Interviewer: The target is a putative gamma-glutamylcyclotransferase from flowering plants (Mesangiospermae), or possibly one domain of it: MAGVSEFHKVFVYGSLLADDVVRVLLNRIPQSSTAILNGFHRFSIRGCVYPAILPVPKQQVIGKVLFGITDPELDILDTFEDVEYRRTMVEVSLMDNTEKLQAYAYVWCDKDDPNLFGEWDFEEWKRTHMNDFLKMTTGFMEELELPESKPRVATYESFFQPDGNPSSTP

The starting design is a 77-residue minibinder: QKKKEEEQKKIMKELKKMSKEELKKLFKKVEKQIEKLEEELKNAKDNDDDFKIIYQLWKELRAFLKLRRLIQAVINQ

Structure prediction before any mutation:
Amino acid sequence: MAGVSEFHKVFVYGSLLADDVVRVLLNRIPQSSTAILNGFHRFSIRGCVYPAILPVPKQQVIGKVLFGITDPELDILDTFEDVEYRRTMVEVSLMDNTEKLQAYAYVWCDKDDPNLFGEWDFEEWKRTHMNDFLKMTTGFMEELELPESKPRVATYESFFQPDGNPSSTP
Amino acid sequence: QKKKEEEQKKIMKELKKMSKEELKKLFKKVEKQIEKLEEELKNAKDNDDDFKIIYQLWKELRAFLKLRRLIQAVINQ
């Protein structure tokens, strides 16, 4: 049935653990519960302040499940995570009652990415990066609400040319 | 989402046409652009610039970081 919204569950493990980030993206704070994703590890990414997860046996990721996510909100999250992550159905366990449930998670696409390392730390991110990340997220939402908020493909094509002079970007 | 996946697939096709030598030259150019953008972003944050400036710099930086990762993936194949 076209146009019928479904309510989704999304397991978050990085910047979306911060209510302020979620509020900027969704204009509300969904109900949430602390949860464990077994069989995954939360990596740092070289050059980025945000993390990635990939399946790793016998490890776990502690995060939270956002409940009641609508289809338009899921579209916002998909756009925010971009093509580096794939939205994947996973099973998580709620920490309060050990209930198992199915939720979407944004799993890193490149399982052999050499830029993944270590273990990402939310409290360190919150102290050192959250304020600047909120500015970026606010800018993302403003651009998303503009007509024709498309990436500029022509910018990347100049890098494929043999003389390769990138032009200034706006 | 599907548009961005198609764009990434187009970029991957172009990268796979390039020789390893061409890919390494492109990788160095992309790394120089990343360093430039990182410095610009640091300066904008130090100057407490407007969030629109911060976002545009971050958006460009993220795009080049993605390109660098794609180039590495093709080189390592």

What does the site look like?

Designer: All the structures and binding outcomes here come from computation, and none from measurement. The target offers an acidic loop around Asp82 and Glu84, a helix running through Lys135, Met136, Glu142 and Glu143, and an aromatic patch of Tyr156, Phe159 and Phe160. The binder has three helices, and the third reaches all of these regions. Every mutation is in the binder, and each step is compared with the baseline, the best design so far.

Interviewer: What does p.Lys52Arg do, early in helix 3?

Designer: It ranks higher and becomes the baseline. Lys52 only grazes the target's Glu142, whereas arginine lies against it and forms a salt bridge. The charge is unchanged, so the gain probably comes from arginine's longer reach and broader charged group.

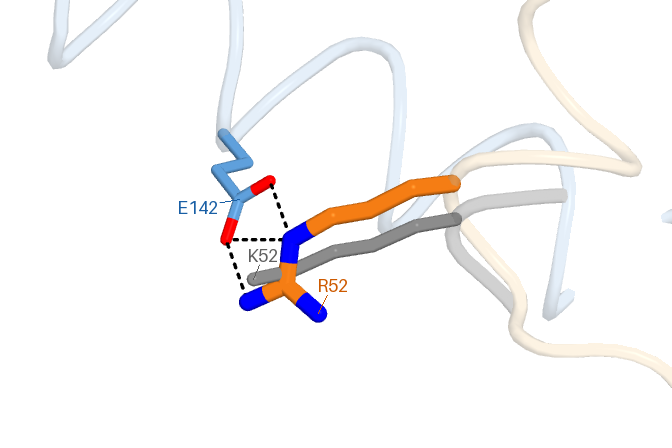
The p.Lys52Arg mutation beside target Glu142, with the old side chain gray, the new one orange and the target blue. Here and below, any dashes link polar atoms that lie close in one sampled model; a bond that most other predictions lack is treated as absent in the text.

Interviewer: And p.Lys59Ala with p.Arg62Tyr, in the middle of that helix?

Designer: That pair ranks far lower and is dropped. Alanine gives up Lys59's salt bridge to target Glu143. Arg62 pairs with target Glu84 and hydrogen-bonds to the target's Tyr50 and the backbone of Phe80 and Glu81. Tyrosine instead rests against target Cys48 and Tyr50 and bonds to the Val49 backbone. Removing positive charges from an acidic surface is the likely cost, though neither mutation is tested alone.

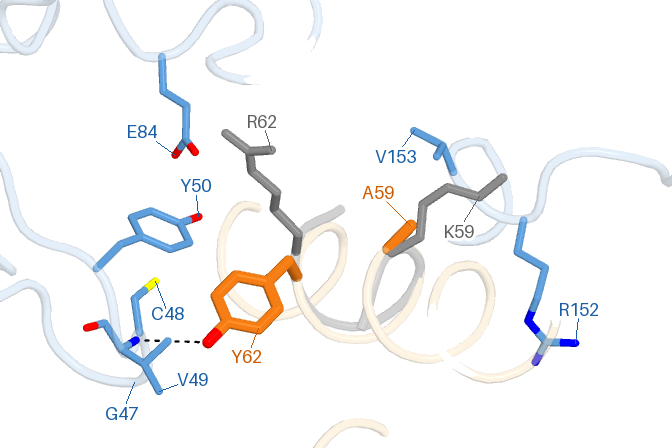
Mutations p.Arg62Tyr and p.Lys59Ala, with target Cys48, Val49, Tyr50, Glu84 and Arg152.

Interviewer: How do p.Lys4His and p.Glu5Arg fare in helix 1?

Designer: The design ranks higher, and both are carried forward. His4 replaces a salt bridge to target Asp82 with a hydrogen bond, while Arg5 settles against target Val83, which glutamate hardly reaches. Closer packing and one less acid near the acidic loop may both help.

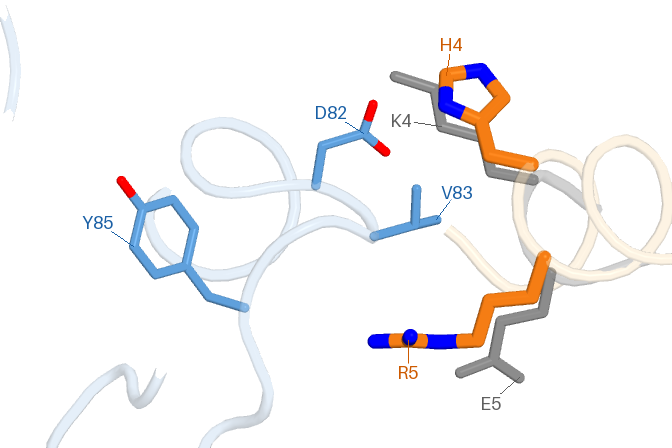
Mutations p.Lys4His and p.Glu5Arg near target Asp82, Val83 and Tyr85.

Interviewer: What about p.Glu7Gly in helix 1 with p.Phe51Asn in helix 3?

Designer: They rank much lower, so the baseline stays. Phe51 lies across the target's Lys135, Thr138, Gly139 and Glu142. Asparagine hydrogen-bonds to Lys135 but covers less of that helix, and the binder's Arg52 and Tyr55 lose their polar links to target Glu142 and Glu143. Glu7 has little contact to lose, but glycine may destabilize its helix, so either mutation could be responsible.

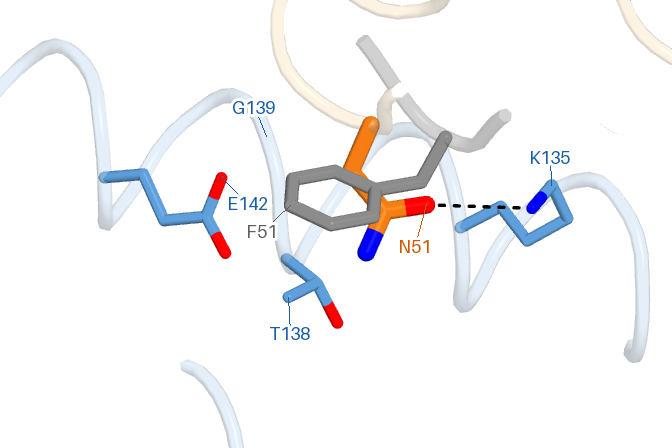
The p.Phe51Asn mutation facing target Lys135, Thr138, Gly139 and Glu142.

Interviewer: The next step combines p.Lys10Asn in helix 1 and p.Lys45Asn in helix 2. What happens?

Designer: It ranks higher, and both join the baseline. Position 10 loses only a faint touch on target Tyr156. Asn45 stays against target Asp132 and adds a backbone hydrogen bond to Lys135, which may secure the end of helix 2. Elsewhere, binder Arg62 gains packing against target Glu84, but Arg52 loses its salt bridge to Glu142, so the contacts explain the gain only partly.

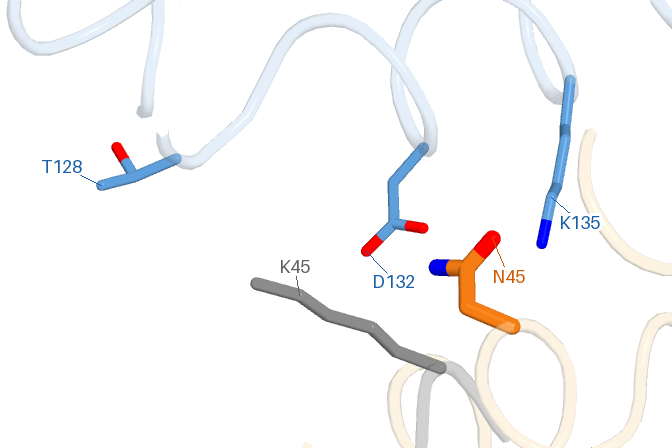
The p.Lys45Asn mutation with target Thr128, Asp132 and Lys135.

Interviewer: Back in helix 3, what comes of p.Arg62Trp with p.Ala63Leu?

Designer: The result ranks far lower, and neither is kept. Leucine touches target Tyr156 just as alanine does. Tryptophan still lies against target Glu84, but arginine's salt bridge and hydrogen bonds are gone. That loss is the likelier cause, since a neutral ring cannot reproduce arginine's charge and spread of hydrogen-bond donors.

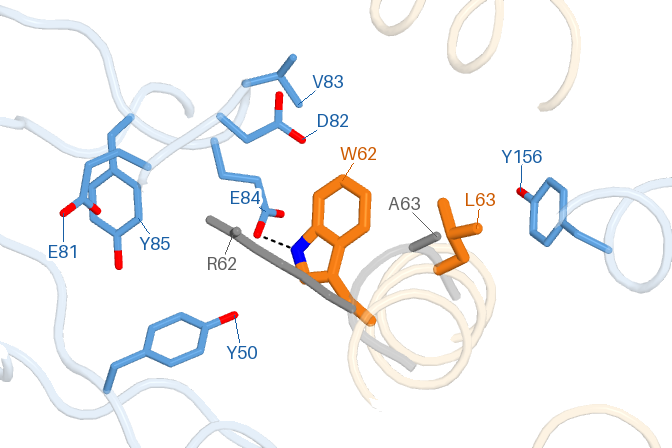
Mutations p.Arg62Trp and p.Ala63Leu, with target Tyr50, Glu81, Glu84 and Tyr156.

Interviewer: And p.Arg5Ile in helix 1 with p.Trp58Tyr in helix 3?

Designer: This ranks lower and is set aside. In the baseline, Arg5 touches target Val83 and hydrogen-bonds to the Tyr85 backbone, while the shorter, nonpolar isoleucine makes no lasting contact. Tyr58 keeps tryptophan's partners, target Tyr50 and Met136. That points toward position 5, although the smaller ring at 58 could also matter.

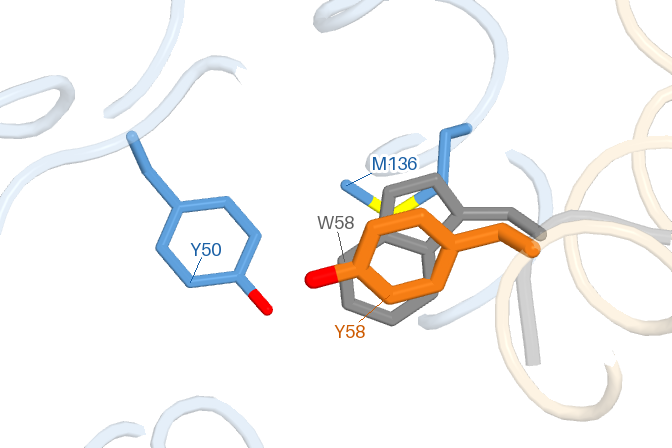
The p.Trp58Tyr mutation beside target Tyr50 and Met136.

Interviewer: What does p.Phe51Lys do alone?

Designer: The rank hardly moves, and the baseline keeps phenylalanine. Lysine lies against the same target residues, Lys135 and Thr138, presumably through the hydrocarbon part of its long side chain. An aromatic ring seems unnecessary here. The earlier drop may reflect asparagine's shortness or the accompanying glycine.

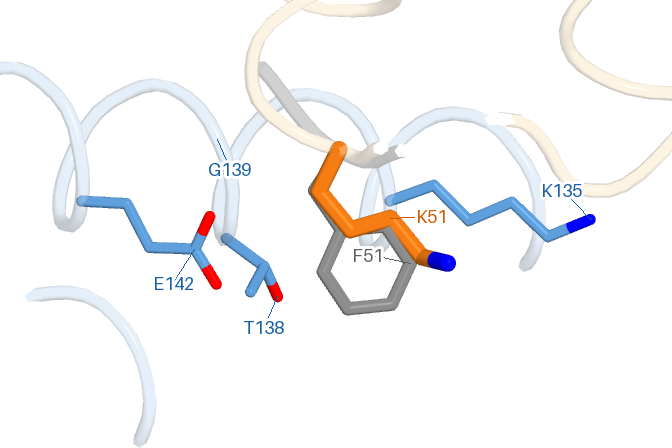
The p.Phe51Lys mutation with target Lys135, Thr138, Gly139 and Glu142.

Interviewer: Further along helix 3, how does p.Leu65Phe do?

Designer: It ranks lower, so leucine stays. Phenylalanine extends the contact from target Gly47 to Cys48, but binder Arg69 loses its salt bridge to target Glu84 and its packing against Trp108. Binder Arg62 also packs less against Glu84. The bulkier ring seems to gain local contact at the expense of the nearby arginines.

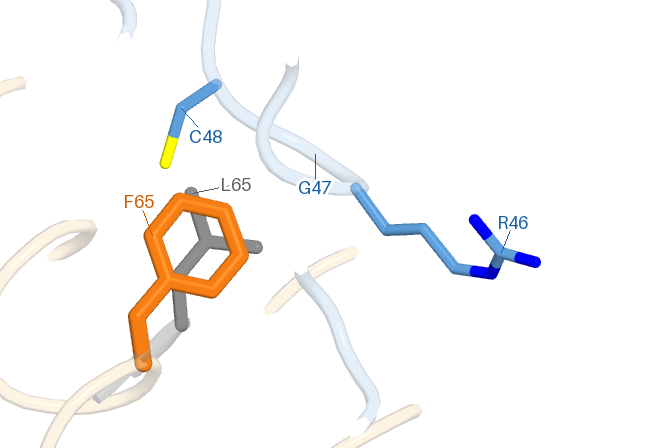
The p.Leu65Phe mutation next to target Arg46, Gly47 and Cys48.

Interviewer: What about p.Glu22Lys in helix 2 with p.Lys66Gln in helix 3?

Designer: They rank about level with the baseline and are not adopted. Position 22 has no stable target contact with either side chain. Gln66 gives up lysine's salt bridge to target Asp82 and only brushes Glu84. That bridge may be dispensable, or offset by new contacts with the aromatic patch, such as a backbone hydrogen bond from binder Ala63 to target Tyr156.

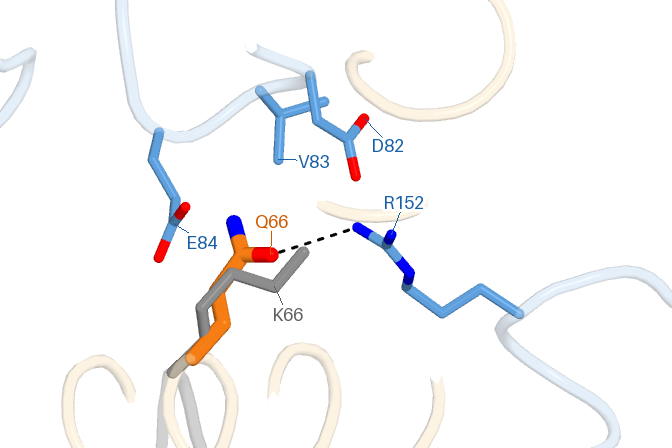
The p.Lys66Gln mutation with target Asp82, Val83, Glu84 and Arg152.

Interviewer: And p.Ala63Met by itself?

Designer: The rank is essentially unchanged, and alanine remains. Both side chains touch target Tyr156. Position 63 evidently has room for a larger residue, which adds to the suspicion that tryptophan at 62 is the main problem in the earlier pair.

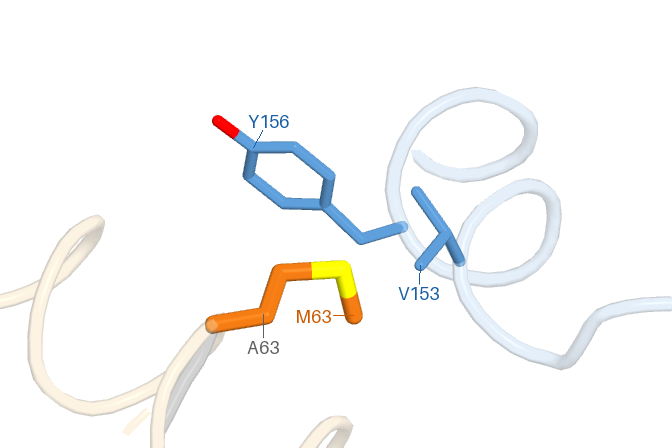
The p.Ala63Met mutation near target Val153 and Tyr156.

Interviewer: What happens with p.Phe51His and p.Arg52Lys together?

Designer: They rank about the same, leaving the baseline in place. His51 keeps the contacts with target Lys135 and Thr138. In this baseline Arg52 forms a salt bridge with target Glu143. Lysine loses it, but still touches Glu142 and bonds to the backbone of target Leu146. Arginine's earlier advantage may therefore depend on the surrounding sequence.

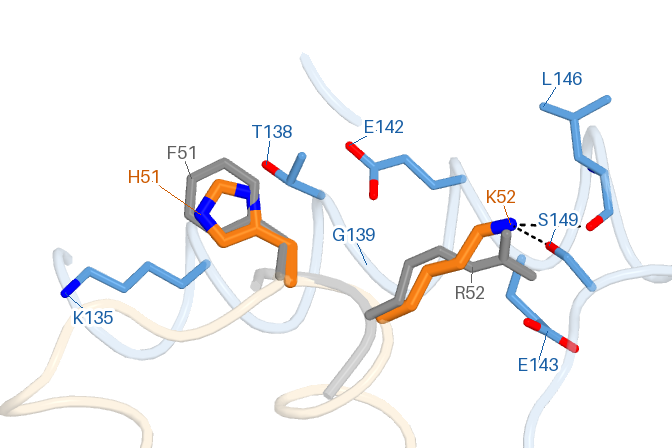
Mutations p.Arg52Lys and p.Phe51His, with target Lys135, Thr138, Glu142, Glu143 and Leu146.

Interviewer: How about p.Glu22Asp in helix 2 with p.Phe64Leu in helix 3?

Designer: There is no real change in rank, and neither is retained. Position 22 stays out of the interface. Leu64 loses phenylalanine's contacts with target Tyr156 and Phe159, and binder Leu26 and Leu67 come away from target Phe160. The contacts do not explain why this costs so little.

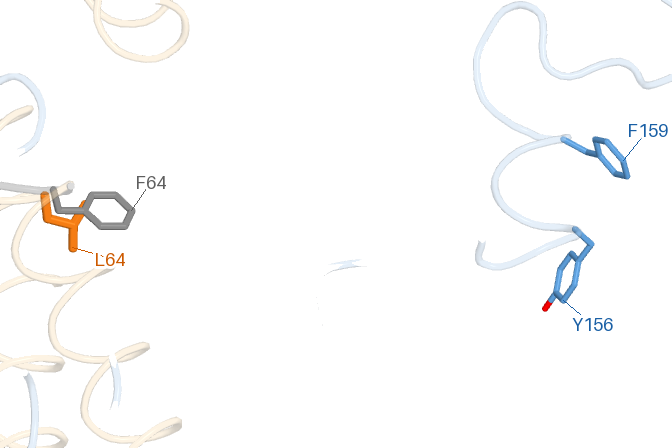
The p.Phe64Leu mutation beside target Tyr156 and Phe159.

Interviewer: And p.Ile11Val in helix 1 with p.Leu65Ser in helix 3?

Designer: That design ranks lower and is discarded. Valine keeps target Tyr156 but no longer reaches Phe160, and serine loses leucine's contact with target Gly47. Both mutations remove nonpolar surface from the interface, a plausible cause, but their shares cannot be separated.

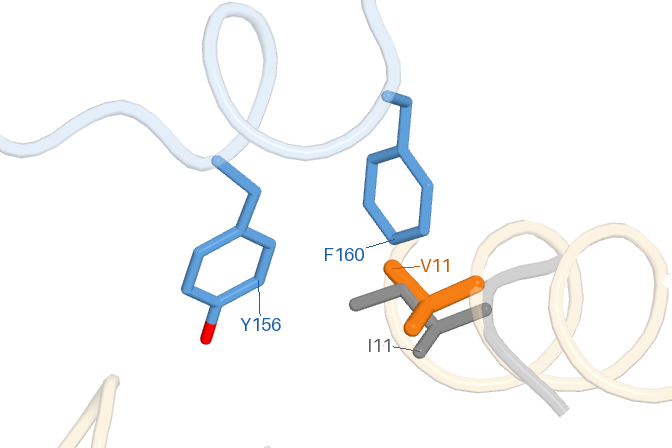
The p.Ile11Val mutation with target Tyr156 and Phe160.

Interviewer: What follows from p.Tyr55Val with p.Arg69Met, both in helix 3?

Designer: The pair ranks far lower, and the baseline stands. Tyr55 normally spreads over the target's Met136, Gly139, Phe140 and Glu143, while Arg69 pairs with target Glu84 and rests against Trp108 and Asn115. The variant cannot be placed reliably on the target, so its contacts are unknown. Losing a broad ring and a charge may loosen widely separated parts of the interface at once.

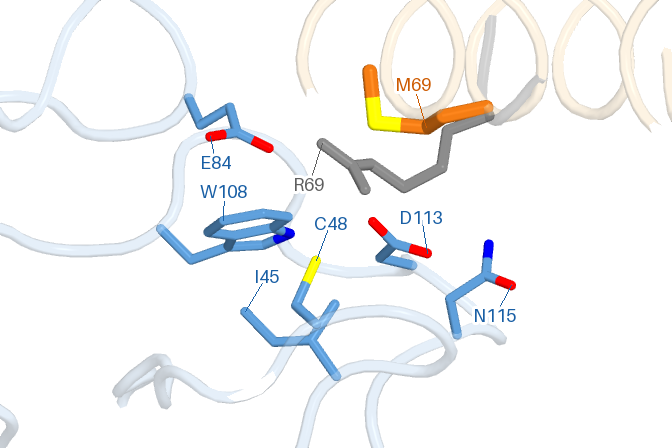
The p.Arg69Met mutation laid onto the baseline's pose, with target Glu84, Trp108 and Asn115.

Interviewer: What about p.His4Arg in helix 1 combined with p.Phe51Lys?

Designer: It ranks roughly even with the baseline and is not carried forward. Arg4 swaps the hydrogen bond to target Asp82 for a salt bridge and also touches Val83, while Lys51 again keeps phenylalanine's partners. Binder Ile11 and Leu15 lose contact with target Phe160, which may cancel any benefit.

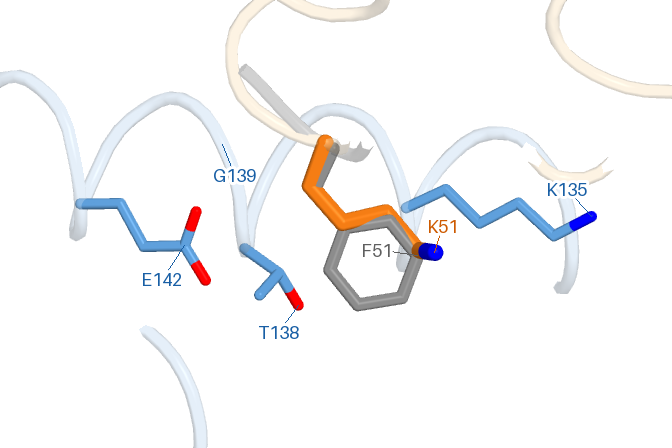
The p.Phe51Lys mutation alongside target Lys135, Thr138, Gly139 and Glu142.

Interviewer: And p.Gln1Ser, at the binder's amino terminus?

Designer: The rank stays about where it is, and glutamine is kept. Gln1 touches target Asp78 and hydrogen-bonds to Thr79, whereas serine only skims Asp82 and Val83. Chain ends are often mobile, which may be why these contacts count for little.

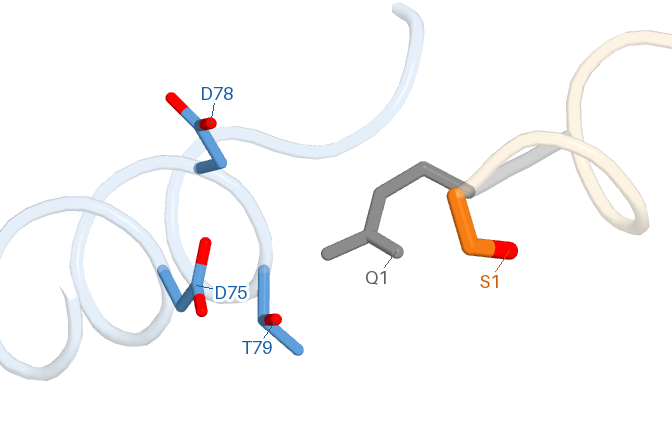
The p.Gln1Ser mutation with target Asp75, Asp78 and Thr79.

Interviewer: Which design comes out best overall?

Designer: The one carrying p.Lys4His, p.Glu5Arg, p.Lys10Asn, p.Lys45Asn and p.Lys52Arg. It ranks far higher than the start, and its interface is predicted with confidence. Its sequence is: QKKHREEQKNIMKELKKMSKEELKKLFKKVEKQIEKLEEELKNANDNDDDFRIIYQLWKELRAFLKLRRLIQAVINQ

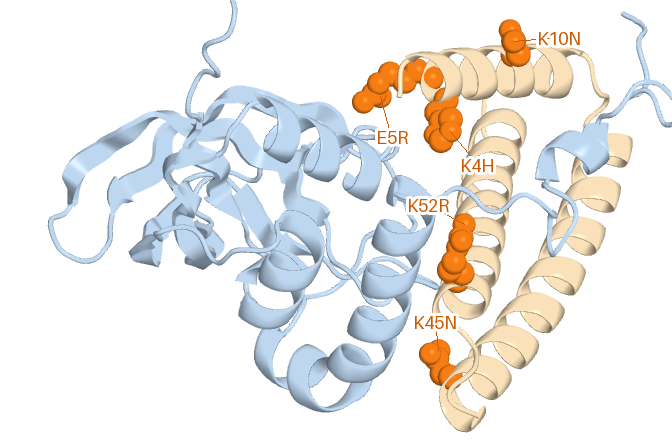
The whole final complex, with the target pale blue, the binder pale orange and side chains that differ from the start as orange spheres.

Interviewer: So what does this target want from a binder?

Designer: The predictions favor arginines at binder positions 62 and 69, facing target Glu84, with Arg62 also bonding to the nearby backbone. Along the same helix they favor a broad ring at 55 against the target's Met136 and Phe140, and a medium-sized nonpolar residue such as leucine at 65. Trp58 and Ile11 supply further packing in the best design. Much of this rests on paired mutations, so individual contributions are inferred.

Around that core, the favored binder has a hydrogen-bond donor at 4 for target Asp82, arginine at 5, asparagines at 10 and 45, and a positive residue at 52, preferably arginine, for target Glu142 and Glu143. Position 51 accepts phenylalanine, lysine or histidine, and positions 1, 22, 63, 64 and 66 tolerate the substitutions tried.

The predictions argue against aromatic replacements for Arg62, a bulky ring at 65, and shrinking 11 and 65 together. They also disfavor the pairs that remove Lys59 with Arg62, Tyr55 with Arg69, or Arg5 with Trp58, and the one that puts glycine at 7 with asparagine at 51.